# A nanobody against a DUF493 protein, mutant by mutant

The surface covered by this nanobody ran along the target's first helix and across to a later helix, the edge of a sheet and the tail of the chain. It mixed aliphatic and aromatic side chains with polar ones, notably glutamines. The target was a DUF493 domain-containing protein from Bdellovibrionota.

Target sequence: MDNQQVQQFIDLLEQTYQWPDYYEFKFIIKIDDKFLVLDKLEGFLVTEIPSKQGNYIAVHARKLIKNTQEVVDVYQTMSTIKGIISL

Starting nanobody: EVKLVESGGGLVQPGGSLRLSCAASGSKHLLLQMGWYRQTPGKQRDLVADITVLMMERYGDSVKGRFTISRDNTKNTVYLQMNSLKPEDTAVYYCYGIDLPFRHYWGQGTQVTVSS

A model of the two together, with the target as the first chain:
């Protein structure tokens, strides 16, 4: 992730949230690869929503977040997964 | 109040190109997500493309490889480059945006017509 884009996201999070608070992550991946995402979500409340055609899955993950860096760290960890879309 | 202002629609021949723009006004900060849906009469709005503040792109299957989404975070503006246009791309194109904490906004729509 680009440092300028990460800093812009940090600023948005700091302007929006007063930590600790809940944050909901949304990830999209091919259904055959879903465990690449799920295995990194221990401790999250997870909802799985298959796509209409069944080729993809949306993974919604909610957790009580203590600070902005924790949110950024989740996105950085997920960015290592090939083919992931992080919303 | 956040307002989304679309521009760039119009009439174009098959195989042609158009570039849509959508600027967000009335927001102090960047929108988390901006993009485009399109709608033909009698049908639901379908995702065309969207892009996050972290530059993660998503495309509808029918436009992959032909359309490119981008955003300028200094202007809070999203762009859609539409190449190799087909008659089936004819629709009203709606800009949409998602703010934190996950508020949704829609533009007024701009007509794109692909016809000889």
């Amino acid at each position: 992730m680009d440092n300028q884009q990460v800093q812009q996201f940090i600023d948005l999070l700091e302007q929006t949230y007063q930590w600790p608070d809940y944050y909901e992550f949304k990830f999209i991946i091919k259904i055959d690869d879903k465990f690449l995402v799920l295995d990194k979500l221990e401790g999250f409340l997870v909802t799985e929503i298959p796509s209409k055609q069944g080729n993809y899955i949306a993974v919604h993950a909610r957790k009580l977040i203590k600070n902005t860096q924790e949110v950024v760290d989740v996105y950085q960890t997920m960015s290592t997964i090939k083919g992931i879309i992080s919303l | 109040e956040v307002k989304l202002v679309e521009s760039g629609g119009g009439l174009v021949q098959p195989g042609g190109s158009l570039r849509l723009s959508c600027a967000a006004s009335g927001s102090k900060h960047l929108l988390l997500q901006m993009g485009w849906y399109r709608q033909t009469p009698g049908k639901q709005r379908d995702l065309v493309a969207d892009i996050t503040v972290l530059m993660m792109e998503r495309y509808g299957d029918s436009v992959k490889g032909r359309f490119t989404i981008s955003r300028d975070n200094t202007k809070n503006t999203v762009y859609l480059q539409m190449n190799s246009l087909k008659p089936e791309d004819t629709a009203v194109y709606y800009c949409y945006g998602i703010d934190l904490p996950f508020r949704h906004y829609w533009g007024q729509g701009t007509q794109v017509t692909v016809s000889s």

All structures and binding outcomes here were computed, and none was measured in an experiment. Residues are numbered sequentially along each chain, without an antibody numbering scheme.

At the start, the binder's first recognition loop, CDR1, lay against target Gln8, Leu12 and Gln15. CDR2 reached from target Met1 and Phe9 to the tail residues Ile85, Ser86 and Leu87, while CDR3 met target Leu12, Thr16 and Tyr17. A script chose the mutations, all in the binder. Each mutant was built on and compared with the best design so far, called the template.

## 1. Histidine in place of Met56

With histidine in place of Met56, the nanobody was predicted to bind far more loosely. The CDR2 methionine had rested against target Ile85 and Ser86, whereas the mutant could not be placed reliably on the target. Histidine may have been too polar for this spot. The starting design remained the template.

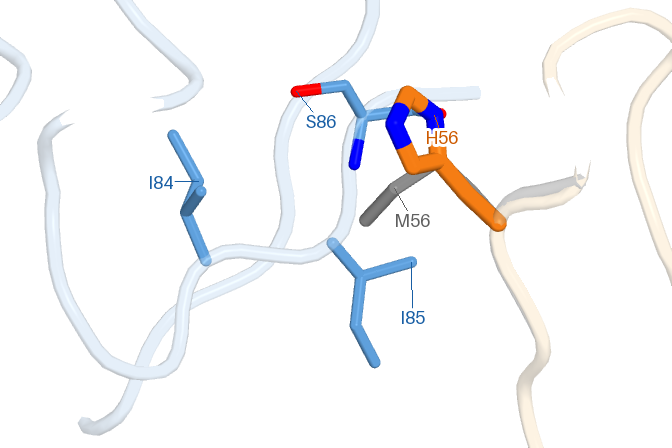
Histidine (orange) in place of Met56 (gray), laid onto the template's pose beside target Ile84, Ile85 and Ser86 (blue). Here and below, any dashes link polar atoms that lie close in one sampled model; the discussion ignores those that don't recur across predictions.

## 2. Valine in place of Arg103

For this binder, valine in place of Arg103 was predicted to hinder binding severely, and it was dropped. The CDR3 arginine had made no lasting contact with the target, yet the mutant had no dependable pose. The contacts did not explain the loss.

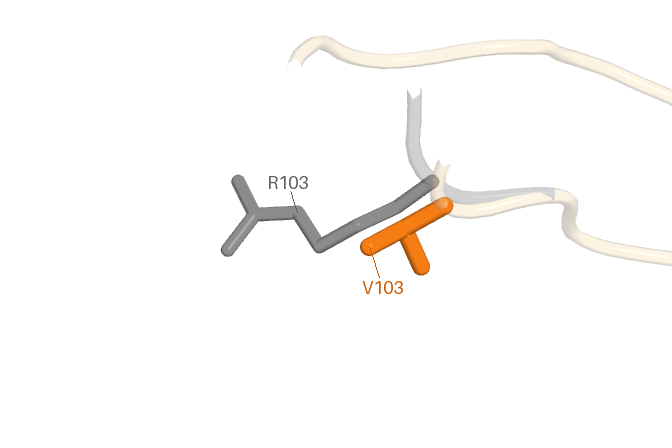
Valine in place of Arg103, laid onto the template's pose, with no target residue near enough to draw.

## 3. Phenylalanine in place of Met56, lysine in place of Pro101

According to the model, phenylalanine in place of Met56 with lysine in place of Pro101 likely diminished binding greatly. Met56 had touched the target's tail, and Pro101 in CDR3 had leaned on target Thr16. No trustworthy complex emerged. Removing proline can loosen a loop, but the effects of the two mutations could not be separated, and the pair was discarded.

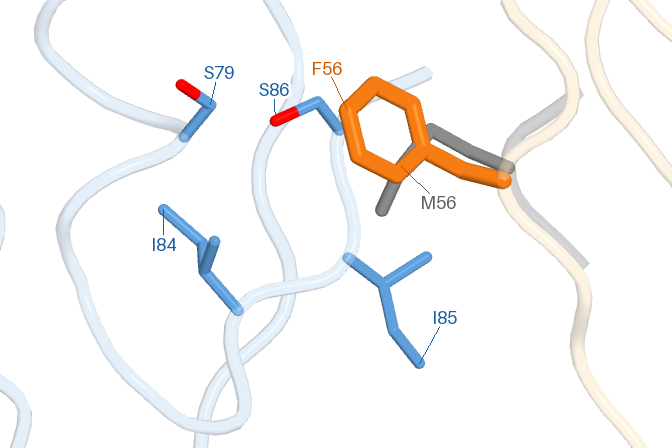
Phenylalanine in place of Met56, with target Ser79, Ile84, Ile85 and Ser86.

## 4. Histidine in place of Leu32, serine in place of Thr52

With histidine in place of Leu32 and serine in place of Thr52, modelled binding was much looser. Leu32 in CDR1 had met target Leu12, and Thr52 in CDR2 had met target Leu87. Both mutations reduced nonpolar surface facing a leucine, so either might explain why the mutant's position became uncertain. Neither was kept.

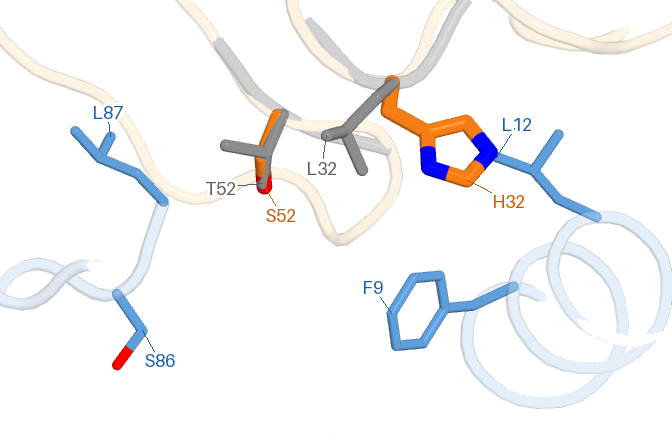
Histidine in place of Leu32 and serine in place of Thr52, laid onto the template's pose near target Phe9, Leu12, Ser86 and Leu87.

## 5. Leucine in place of Glu57, histidine in place of Arg58

Leucine in place of Glu57 with histidine in place of Arg58 was expected to hinder binding badly. Within CDR2, Glu57 had only grazed target Ile85, while Arg58 had lain against target Ile28 and Ile85. The mutant lacked a reliable pose. Histidine's shorter reach was a possible cause, though the neighbouring mutation could also have contributed. The template stood.

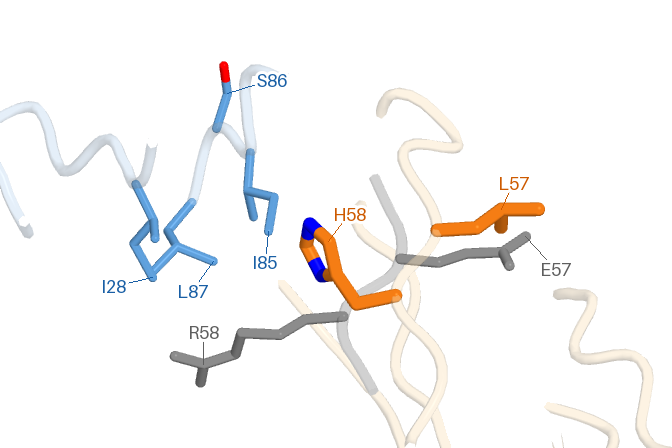
Leucine in place of Glu57 and histidine in place of Arg58, with target Ile28, Ile85, Ser86 and Leu87.

## 6. Phenylalanine in place of Met56, glutamine in place of Pro101

By the model's account, phenylalanine in place of Met56 with glutamine in place of Pro101 likely weakened binding sharply. The old contacts with target Ile85, Ser86 and Thr16 gave way to an uncertain arrangement, and the pair was set aside. Since glutamine is neutral, lysine's charge seemed unlikely to be the whole explanation for mutant 3.

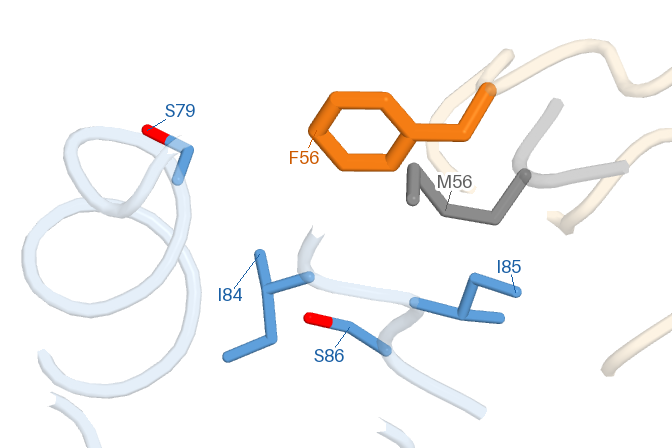
Phenylalanine in place of Met56, beside target Ser79, Ile84, Ile85 and Ser86.

## 7. Threonine in place of Leu54

With threonine in place of Leu54, the binder was predicted to hold the target far more loosely. This CDR2 leucine had nestled among target Met1, Gln5, Val6, Phe9 and Tyr75, a largely hydrophobic pocket. Threonine is shorter and branches next to the backbone, so it probably could not fill the same space. The mutant had no convincing pose and was dropped.

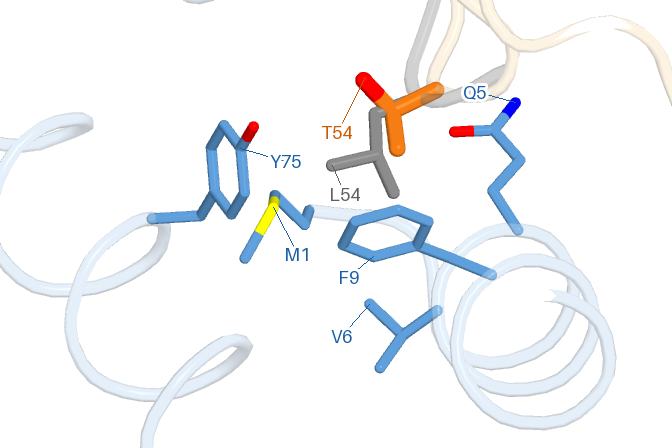
Threonine in place of Leu54, laid onto the template's pose among target Met1, Gln5, Val6, Phe9 and Tyr75.

## 8. Leucine in place of Phe102

For this binder, leucine in place of Phe102 greatly hindered computed binding. The CDR3 ring had only brushed target Tyr17, Glu24 and Lys26, hardly enough to explain why the mutant could not be positioned with confidence. A flat aromatic ring may have supported the loop's shape. Phe102 stayed.

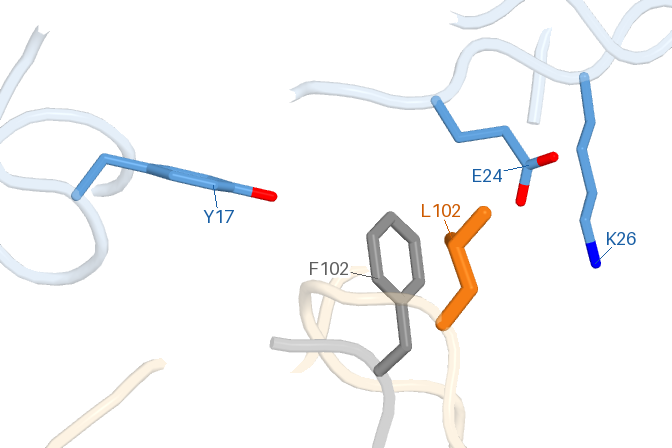
Leucine in place of Phe102, with target Tyr17, Glu24 and Lys26.

## 9. Glycine in place of Met55

From what the model said, glycine in place of Met55 likely enhanced binding. The CDR2 methionine had pressed against target Gln5, which glycine scarcely reached. Binder Leu32 also lost its contact with target Leu12, and binder Arg58 lost target Ile28, so the contacts did not account for the gain. Glycine permits unusual backbone angles and may have eased the turn beside binder Leu54. This mutant became the template.

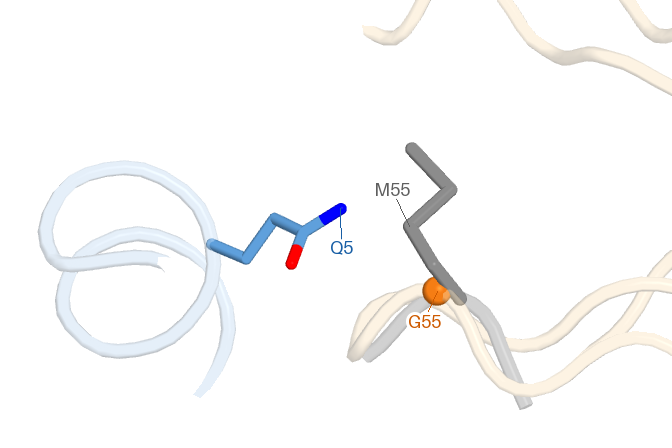
Glycine in place of Met55, with target Gln5.

## 10. Glutamate in place of Pro101, valine in place of Phe102

With glutamate in place of Pro101 and valine in place of Phe102, predicted binding was far looser. In the new template, Pro101 had skimmed target Thr16 and Tyr17, and Phe102 had rested on target Lys26. The mutant gave no dependable complex and was discarded. Losing proline's rigidity, adding a charge or removing the aromatic ring could each have unsettled CDR3.

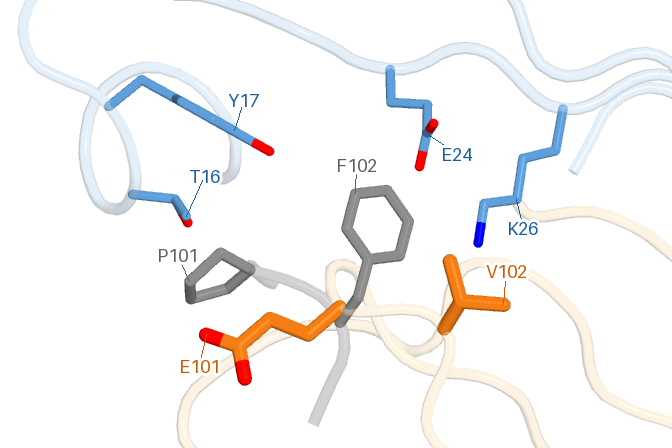
Glutamate in place of Pro101 and valine in place of Phe102, with target Thr16, Tyr17, Glu24 and Lys26.

## 11. Alanine in place of Arg58

Alanine in place of Arg58 was predicted to hinder binding severely. Arg58 had still lain against target Ile85, and without it the pose was uncertain. Arginine's long side chain can cover a hydrophobic neighbour despite its charged tip, and alanine probably fell short. Unlike mutant 5, this one isolated the position. Arg58 was retained.

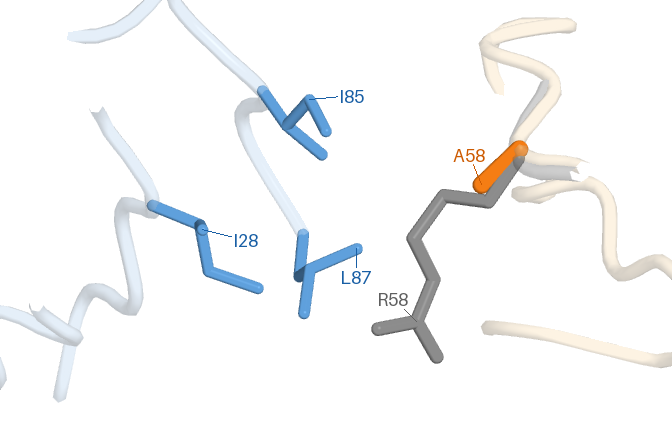
Alanine in place of Arg58, laid onto the template's pose near target Ile28, Ile85 and Leu87.

## 12. Serine in place of Leu54

According to the model, serine in place of Leu54 likely diminished binding greatly. Leucine had fitted against target Met1, Val6, Phe9 and Tyr75, while the mutant found no reliable placement. Small, polar serine presumably left that pocket mostly empty. The template was unchanged.

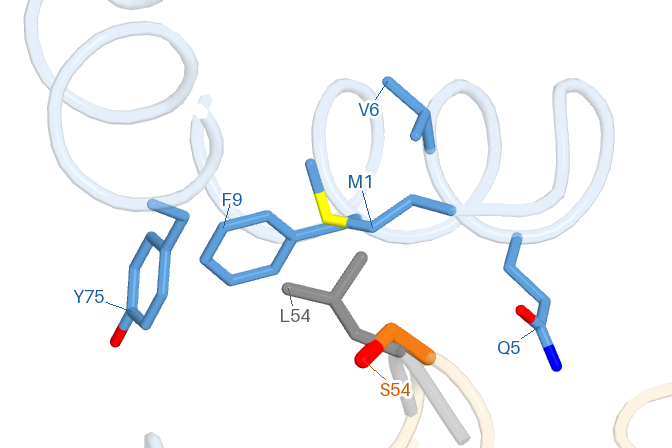
Serine in place of Leu54, laid onto the template's pose among target Met1, Gln5, Val6, Phe9 and Tyr75.

## 13. Tyrosine in place of Phe102

With tyrosine in place of Phe102, the nanobody was predicted to bind about as tightly as the template. Tyrosine kept the contact with target Lys26 and added a hydrogen bond to the backbone of target Glu24. The result fitted a preference for an aromatic ring, and the new bond may only have repaid the cost of taking its partners out of water. The template kept phenylalanine.

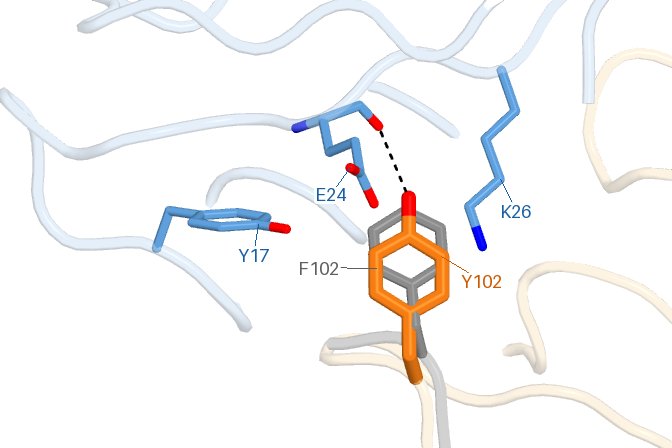
Tyrosine in place of Phe102, with target Tyr17, Glu24 and Lys26.

## 14. Phenylalanine in place of Leu32, threonine in place of Phe102

For this binder, phenylalanine in place of Leu32 with threonine in place of Phe102 strongly hindered modelled binding. Leu32 had by now settled against target Phe9, and Phe102 against target Lys26. The mutant's orientation was unresolved, and it was dropped. Losing the CDR3 ring may have been enough, as in mutant 8, so the effect of the larger CDR1 side chain remained unknown.

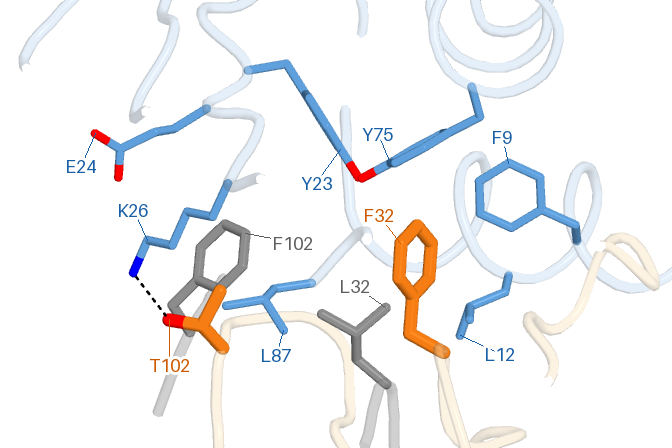
Phenylalanine in place of Leu32 and threonine in place of Phe102, with target residues including Phe9, Leu12, Tyr23 and Lys26.

## 15. Lysine in place of His29

By the model's account, lysine in place of His29 likely enhanced binding. Like the histidine, this CDR1 lysine lay along target Leu12 and Gln15, but it also formed a hydrogen bond to target Thr16. Elsewhere, binder Leu100 gained a contact with target Tyr23. Lysine's flexible carbon chain plausibly preserved the packing while carrying its amino group farther along the helix. Lys29 joined Gly55 in the template.

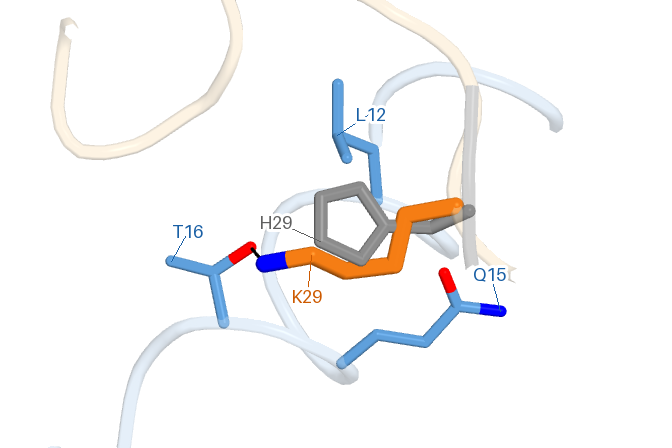
Lysine in place of His29, with target Leu12, Gln15 and Thr16.

## 16. Isoleucine in place of Leu54

With isoleucine in place of Leu54, the binder was expected to bind far more loosely. Leucine had sat among target Met1, Gln5, Val6, Phe9 and Tyr75, but its isomer yielded no trustworthy pose. The two are alike in size and hydrophobicity and differ in where they branch, so the pocket or the loop apparently required leucine's shape. Leu54 stayed.

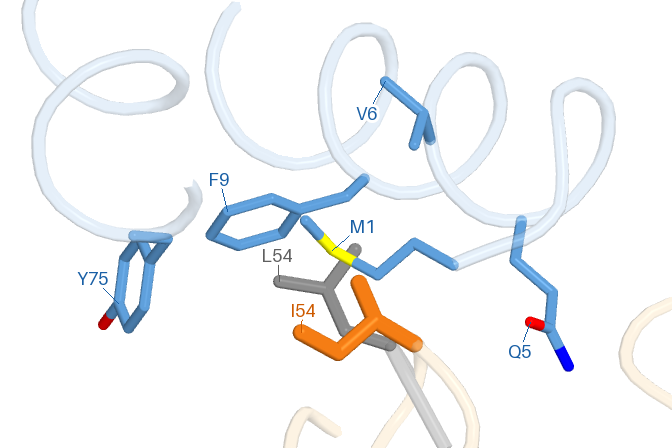
Isoleucine in place of Leu54, with target Met1, Gln5, Val6, Phe9 and Tyr75.

## 17. Arginine in place of Gln33, phenylalanine in place of Met56

For this binder, arginine in place of Gln33 with phenylalanine in place of Met56 was predicted to help binding greatly. In CDR1, glutamine had only grazed target Leu87, whereas arginine packed against it. In CDR2, methionine had rested on target Ile85, whereas phenylalanine met target Met1, Tyr75, Ser79 and Ser86. Binder Val53 gained target Gln8, although binder Leu100 lost target Tyr23 and binder Phe102 lost target Lys26.

Broader packing across the target's tail and later helix probably outweighed those losses, but neither mutation could be credited alone. Phe56 had also appeared in mutants 3 and 6, where the loss of binder Pro101 or the absence of later mutations may have made the difference. Both mutations were kept.

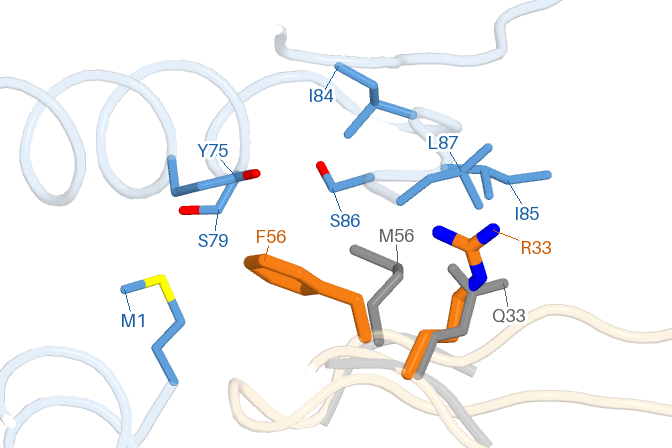
Arginine in place of Gln33 and phenylalanine in place of Met56, with target residues including Met1, Tyr75, Ser79, Ser86 and Leu87.

## The final design

Mutant 17 was the best overall, with far stronger predicted binding than the start and a confidently modelled interface. It carried the new residues Lys29, Arg33, Gly55 and Phe56.

Final nanobody: EVKLVESGGGLVQPGGSLRLSCAASGSKKLLLRMGWYRQTPGKQRDLVADITVLGFERYGDSVKGRFTISRDNTKNTVYLQMNSLKPEDTAVYYCYGIDLPFRHYWGQGTQVTVSS

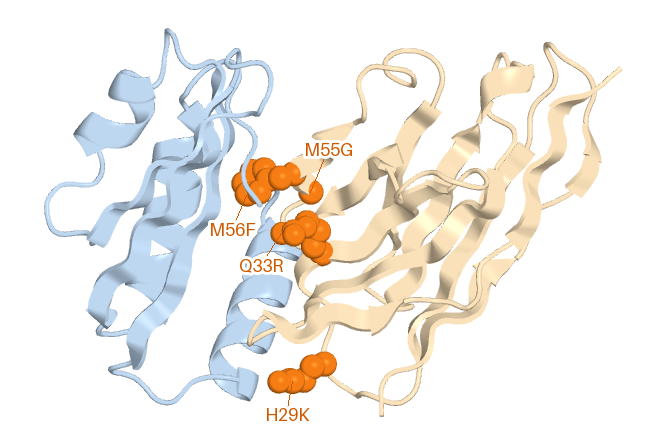
The whole final complex, with the target pale blue, the binder pale orange and the side chains that differ from the start as orange spheres.

## What this target wanted from a binder

The predictions favored a hydrophobic core in CDR2, with binder Leu54 against target Met1, Val6, Phe9 and Tyr75 and a glycine following it. Binder Val53 and Leu32 also covered target Phe9. Around the target's tail, they favored an aromatic Phe56 together with a long Arg33, alongside binder Thr52 and Arg58.

Along the target's first helix, the favored binder offered Lys29, which could both pack and donate a hydrogen bond, and a nonpolar Leu100. Its framework Asn73 bonded to target Gln8. At binder position 102, phenylalanine and tyrosine served about equally.

The predictions argued against reshaping binder Leu54, shortening Arg58, putting histidine at position 56 or removing the ring at position 102. Replacing binder Leu32, Thr52, Glu57 or Pro101 also looked risky, though these were changed only in paired mutations. Even valine in place of Arg103 was strongly disfavored, so a lack of target contacts did not make a position safe to change.